Side-chain replacements in a minibinder against a viral A-type inclusion protein

A tryptophan sits near the end of one of the target's helices, beside a methionine and just ahead of a loop rich in aromatic and acidic residues. Together with a second helix, these form the site examined here, on a protein from Sphingobacteriaceae annotated as a viral A-type inclusion protein. The binder was a helical minibinder of 84 residues.

Target sequence: MKKTALLALLAGILYSCSGNSSQETGADTAQTQDEAKQLFSRVIAVHDEVMTYERMILENRAKLDSIAKLDLPSPVKDSAILLSKNLTVAENAMSDWMHKFEPDYSAKSKGEAIKYLTAEESKIKKVDTLTKNAIRASWEFYTKYKK

Starting binder sequence: SASRREAARNALNFLIYIFYYKLTRSGELTEEKLELLERGMETDDLDEKLAALEALVALKESEGVEVSDIIADMIEDIRRAIAQ

Folding the sequences together gives this model.
Amino acid sequence: MKKTALLALLAGILYSCSGNSSQETGADTAQTQDEAKQLFSRVIAVHDEVMTYERMILENRAKLDSIAKLDLPSPVKDSAILLSKNLTVAENAMSDWMHKFEPDYSAKSKGEAIKYLTAEESKIKKVDTLTKNAIRASWEFYTKYKK
Amino acid sequence: SASRREAARNALNFLIYIFYYKLTRSGELTEEKLELLERGMETDDLDEKLAALEALVALKESEGVEVSDIIADMIEDIRRAIAQ
Repeated sequence: MKKTALLALLAGILYSCSGNSSQETGADTAQTQDEAKQLFSRVIAVHDEVMTYERMILENRAKLDSIAKLDLPSPVKDSAILLSKNLTVAENAMSDWMHKFEPDYSAKSKGEAIKYLTAEESKIKKVDTLTKNAIRASWEFYTKYKK
Repeated sequence: SASRREAARNALNFLIYIFYYKLTRSGELTEEKLELLERGMETDDLDEKLAALEALVALKESEGVEVSDIIADMIEDIRRAIAQ
């Protein structure tokens, strides 16, 4: 899945173009409705970006576990174990977010929905950063010891 | 070319995964619901993913649990995007 999924969901402005709000993009009420939908679309896009890393987590964890079994100095093996654990932590952070996220915001006022979705976008972006950092660190370690 | 269908795939996957994790936590994940969700997660076919999700919604409705207007609107938008 591509980062353009974020833009495609925010180009769900398509979404507003297919709906009434595209005709009143300047109105406060229309802006507030569009804003919650735009936020939700951004949350979905970040979630989908993070989900694209699942295969890389699995592969990198397997590579690190293999290095941890080699006859190497303890600090190198300890680093492989720690990096493998960090990949698992990132994967669990995503699972935890999915358990807690509430996609049904219909009972919230428009302002409360925007506040909630803004906070959730921030949380899932932190999961994205955590995941990217864990993958990058594991890949850099692996390439050093693959020779 | 197919950006609308890709957005539909993303929204389908999102809803399927969110329902899976929420039902697991709530203890409401029956064998029938699990089979639907696993079918939706494992297939690459958009029509099959949508069918699995719609079957889950119908099952929840038969139990007296209606999905919100927000979720219903997402599913309708997905249906339109798949149908072109």

All structures and binding effects described here were computed, and none was measured. Each variant was built on the best design up to that point, called the reference, and compared with it.

In the starting model, the binder's first helix ran across the site, with N10, F14, Y17, I18, Y21, K22 and R25 facing the target. Its fourth helix and the preceding loop lay against target F40 and the stretch from P103 to S106.

1. The replacements K60R and I70F together gave a higher predicted affinity. Position 60, in the binder's third helix, had no lasting contact with the target as either residue. In the fourth helix, I70 had rested against target Y105 and S106, whereas F70 also reached F40, P103 and D104. Binder S68 stopped packing against D104. A broad ring suits a surface of aromatic and proline side chains, so F70 was the likelier source of the gain, although it was not tested alone. Both replacements entered the reference.

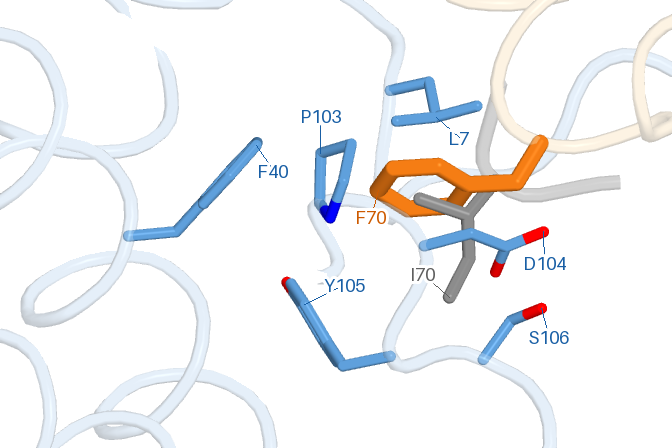
Binder replacement I70F near target F40 and P103 to S106, with the old side chain in gray, the new one in orange and target residues in blue. Here and below, any dashes link polar atoms that lie close in one sampled model; a bond that most other predictions lack is treated as absent in the text.

2. With A11G and K22D, both in the first helix, predicted affinity was much lower. The variant could not be placed reliably on the target. Binder K22 had formed a salt bridge with target E102 and hydrogen bonds to the backbone of H99 and F101. Aspartate is shorter, cannot donate those bonds and would repel E102. A11 had no steady contact, but glycine may have weakened the helix, so either change could have contributed. The reference was retained.

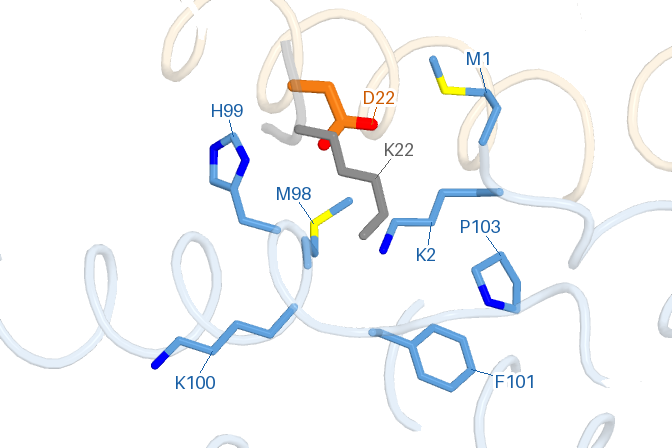
Binder K22D with target M98, H99, K100, F101 and P103.

3. E63Q left predicted affinity about the same. Neither glutamate nor glutamine at this position in the binder's third helix engaged the target, so removing the charge apparently mattered little. The replacement was not kept.

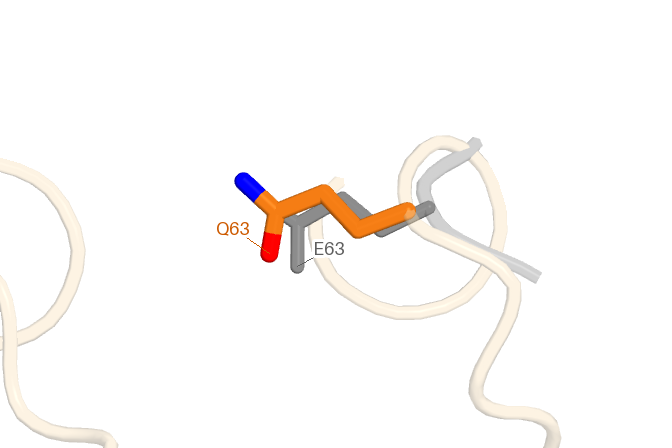
Binder E63Q, with no target residue near enough to be drawn.

4. Combining A11S and F14H lowered predicted affinity sharply, and no dependable binding pose emerged. In the reference, binder F14 sat among target F40, I44, H47, W97 and F101, a largely hydrophobic and aromatic pocket. Histidine keeps a ring but is smaller and more polar, which plausibly made it a poor occupant. A11 had made no sustained contact, though an effect of serine could not be excluded. Both replacements were dropped.

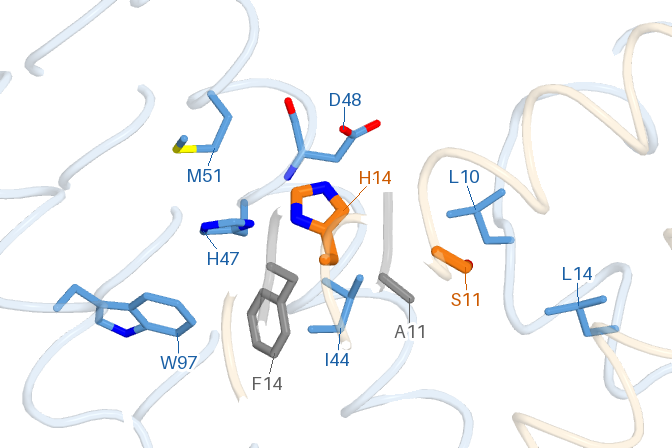
Binder F14H and A11S with target I44, H47, D48, M51 and W97.

5. Predicted affinity was essentially unchanged by D73E and E76M, in the binder's fourth helix. D73 had only grazed target K2 and L7, and the longer E73 lay against L6 instead. Position 76 stayed clear of the target before and after. The new contact near the target's N terminus brought no evident benefit, and the reference stood.

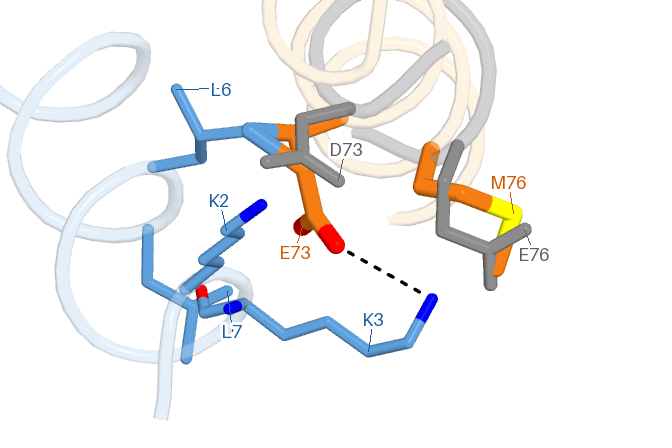
Binder D73E and E76M with target K2, K3, L6 and L7.

6. Y17D, on its own, raised predicted affinity. In the binder's first helix, Y17 had leaned on target H47, M51 and M98. D17 gave up the methionines but stayed against H47 and formed a hydrogen bond with it. A carboxylate is a good partner for a histidine ring, and this specific polar pairing seemed to be worth more than the tyrosine's wider coverage. The variant became the reference.

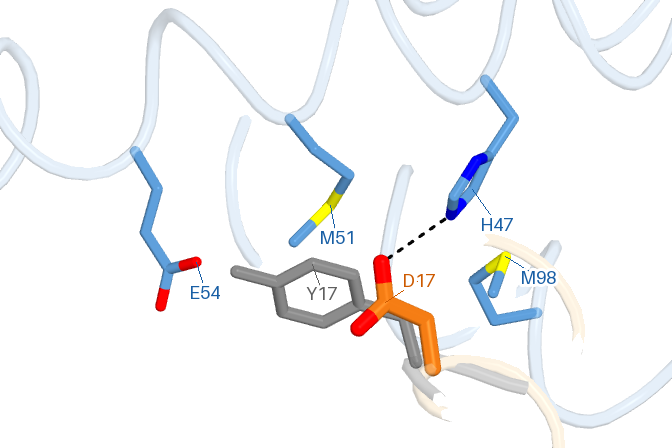
Binder Y17D with target H47, M51, E54 and M98.

7. The variant carrying T24S and F70I had a lower predicted affinity. Binder position 24 had no persistent target contact in either form. Restoring isoleucine at 70 preserved contact with target F40, Y105 and S106 but lost P103 and D104, while binder S68 again packed against D104. This roughly mirrored variant 1 with a different accompanying replacement, strengthening the inference that the aromatic ring mattered. The reference kept T24 and F70.

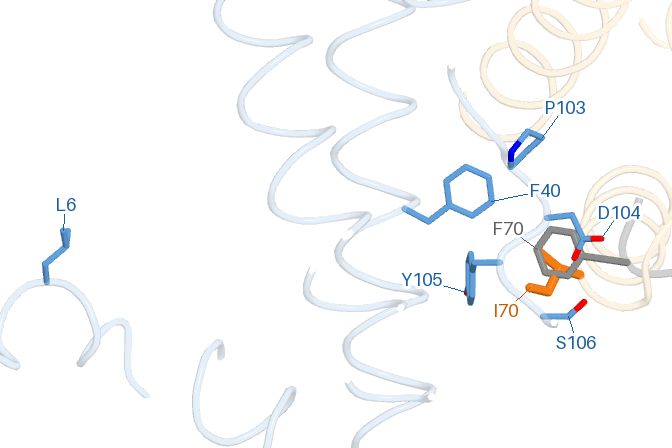
Binder F70I with target F40, P103, D104, Y105 and S106.

8. The single replacement F14M made predicted affinity much lower. The phenylalanine's packing against target F40, I44, H47, W97 and F101 gave way to a model with no trustworthy pose. Methionine is hydrophobic and of similar bulk, but flexible and without a flat face. Hydrophobic character alone therefore seemed insufficient for this pocket, and F14 was retained.

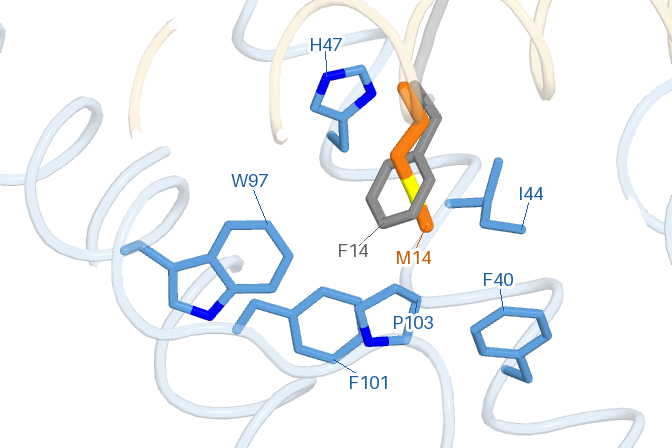
Binder F14M with target F40, I44, H47, W97, F101 and P103.

9. F14L with D73N also produced a large fall in predicted affinity. Binder L14 still touched target I44 and H47 but no longer reached F40, W97 or F101. The binder shifted, and its I18 came to lie against F101. At position 73, asparagine lost the aspartate's contact with target K3. That loss may have contributed, but the shorter, branched leucine missing the pocket's aromatic walls agreed with the result for F14M. Neither change was carried forward.

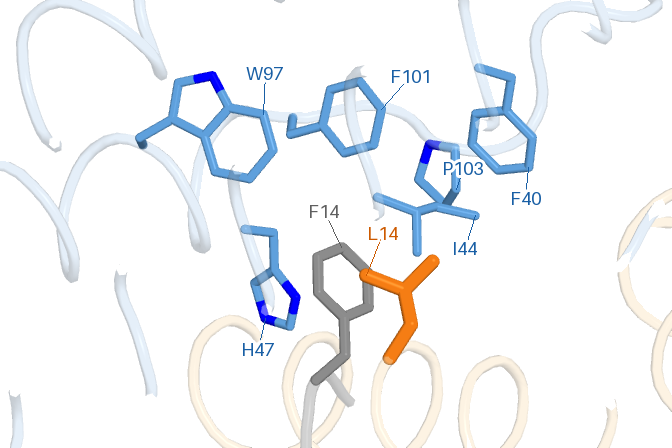
Binder F14L with target F40, I44, H47, W97, F101 and P103.

10. With S3A and N10R in the first helix, predicted affinity was much higher. Binder position 3 remained out of contact. N10 had simply rested against target D48, and R10 added a salt bridge to it. The pose adjusted so that binder R9 also paired with D48 and F14 reached target M98, although binder E6 came close to the like charge of D48. Positive charge beside this aspartate was the most plausible explanation, though the two replacements were not separated. Both joined the reference.

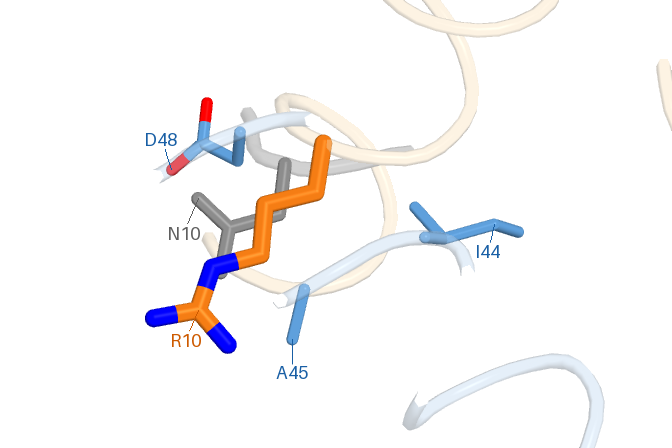
Binder N10R with target I44, A45 and D48.

11. S68R led to a much lower predicted affinity. In the loop before the binder's fourth helix, S68 had hydrogen-bonded to target D104, and R68 formed a salt bridge with the same residue. However, the binder moved. Its K22 gained packing against target H99, but R9 lost D48, F14 lost M98, and E6 no longer lay near D48. Accommodating the long arginine may have pulled the first helix from a better position, so that an attractive local pair cost more elsewhere. Serine stayed in the reference.

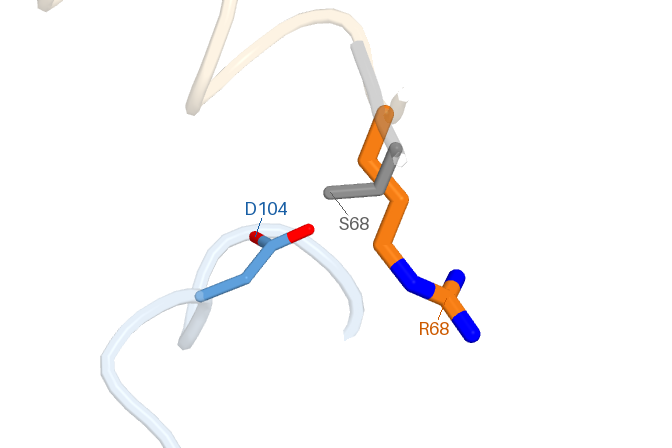
Binder S68R with target D104.

12. Predicted affinity dropped steeply with R10K and F14Q. The binder adopted a different pose, in which its K10 had no stable partner and the salt bridge from this position to target D48 was gone. Q14 lay outside the aromatic pocket, against target M56, with hydrogen bonds to E59 and N60. Losing the phenylalanine probably displaced the binder, so the variant said little about whether lysine could substitute for arginine. It was set aside.

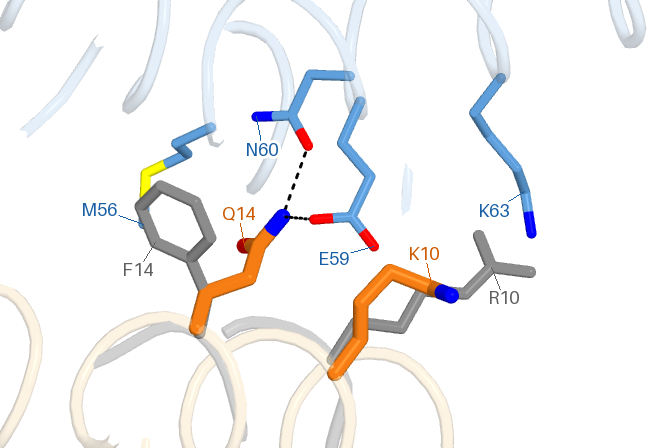
Binder F14Q and R10K with target M56, E59, N60 and K63, the old binder being laid onto the new pose.

13. V57I and V65H made no appreciable difference to predicted affinity. These positions, in the binder's third helix and the following loop, had no regular contact with the target in either design. The pose shifted without a clear gain or loss, and the reference was unchanged.

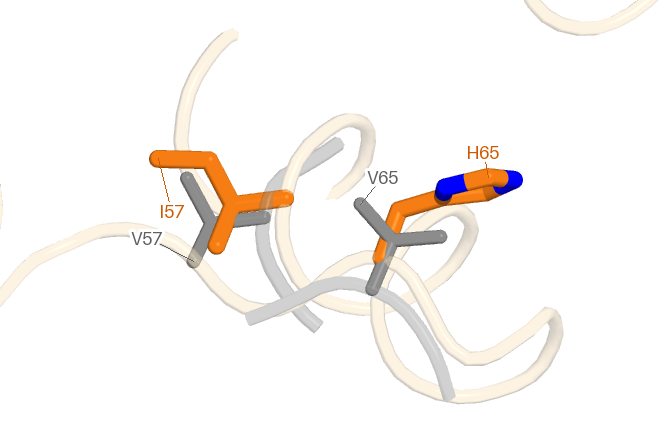
Binder V57I and V65H, with no target residue close enough to be shown.

14. Replacing two arginines in the first helix, R4S and R9M, lowered predicted affinity. Binder position 4 had no steady partner before or after. R9 had formed a salt bridge with target D48, whereas M9 did not engage the target. The pose shifted and binder E6 moved away from D48, but any relief of repulsion evidently did not compensate. The lost bridge was the likelier cause, though the overall loss of positive charge could also have counted. Both arginines were retained.

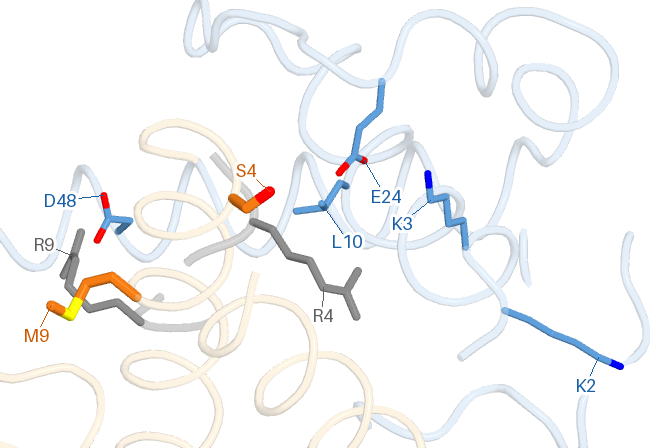
Binder R4S and R9M with target K2, K3, L10, E24 and D48.

15. For A3G and A11E, predicted affinity was comparable to that of the reference. Binder position 3 stayed away from the target, and E11, like A11, only brushed target I44, despite a shift in pose. This tolerance suggested that positions 3 and 11 were not the main drivers in variants 2, 4 and 10, although the residues tried there differed. The replacements were not adopted.

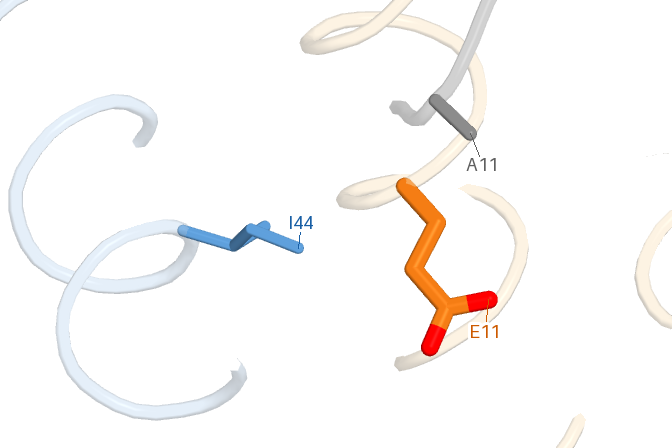
Binder A11E with target I44.

16. R10E together with K22R gave a much lower predicted affinity, and the binder's placement became uncertain. Glutamate at binder position 10 put a negative charge where arginine had paired with target D48, making repulsion a likely cause. R22 preserved the charge that K22 had offered target E102, but its bulkier tip might not have fitted the backbone of H99 and F101. Its own effect remained unresolved, and the reference was kept.

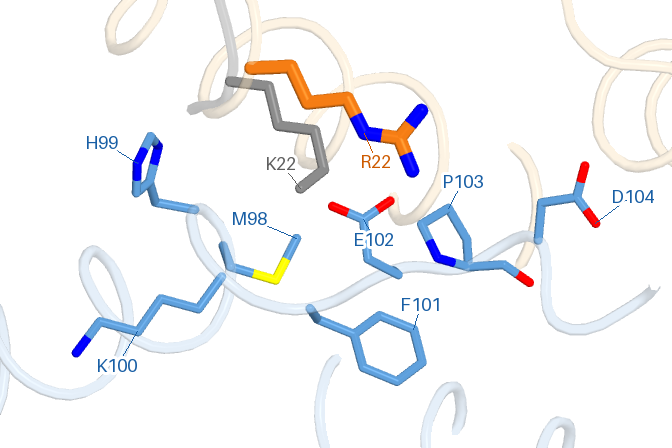
Binder K22R with target M98 to D104, the variant being laid onto the earlier design's pose.

The best design overall was variant 10, which carried S3A, N10R, Y17D, K60R and I70F. Its predicted affinity was much higher than that of the starting binder, and its interface was modelled with confidence.

Final binder sequence: SAARREAARRALNFLIDIFYYKLTRSGELTEEKLELLERGMETDDLDEKLAALEALVALRESEGVEVSDFIADMIEDIRRAIAQ

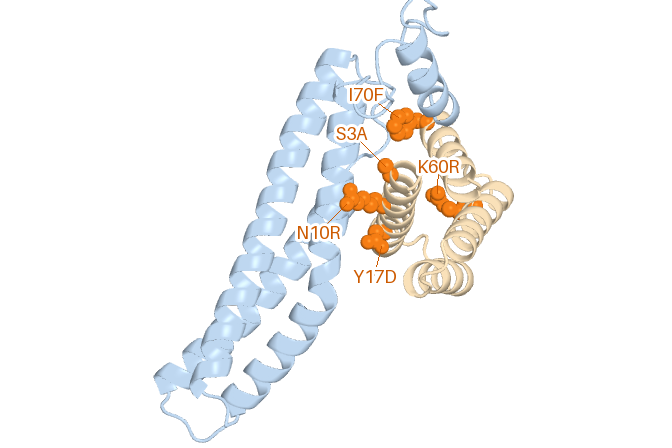
The final complex, with the target in pale blue, the binder in pale orange and side chains that differ from the start as orange spheres.

For this target, the predictions favor an aromatic anchor with well-matched polar groups around it. Phenylalanine at binder position 14 filled the pocket of target F40, I44, H47, W97, M98 and F101, and every variant lacking it had a much lower predicted affinity. Phenylalanine also appeared preferable to isoleucine at 70, against target F40 and P103 to S106. Along the first helix, the models favor arginines at 9 and 10 for target D48, aspartate at 17 for H47, and probably lysine at 22 for E102 and the nearby backbone. A small serine at 68 suited target D104. Binder I18, Y21, R25, I71 and M74 completed the interface but were never varied.

The predictions argue against aliphatic or polar substitutes at binder position 14, acidic residues at 10 or 22, and a long arginine at 68, whose salt bridge came with a displaced binder. Variants confined to positions outside the main interface changed predicted affinity little.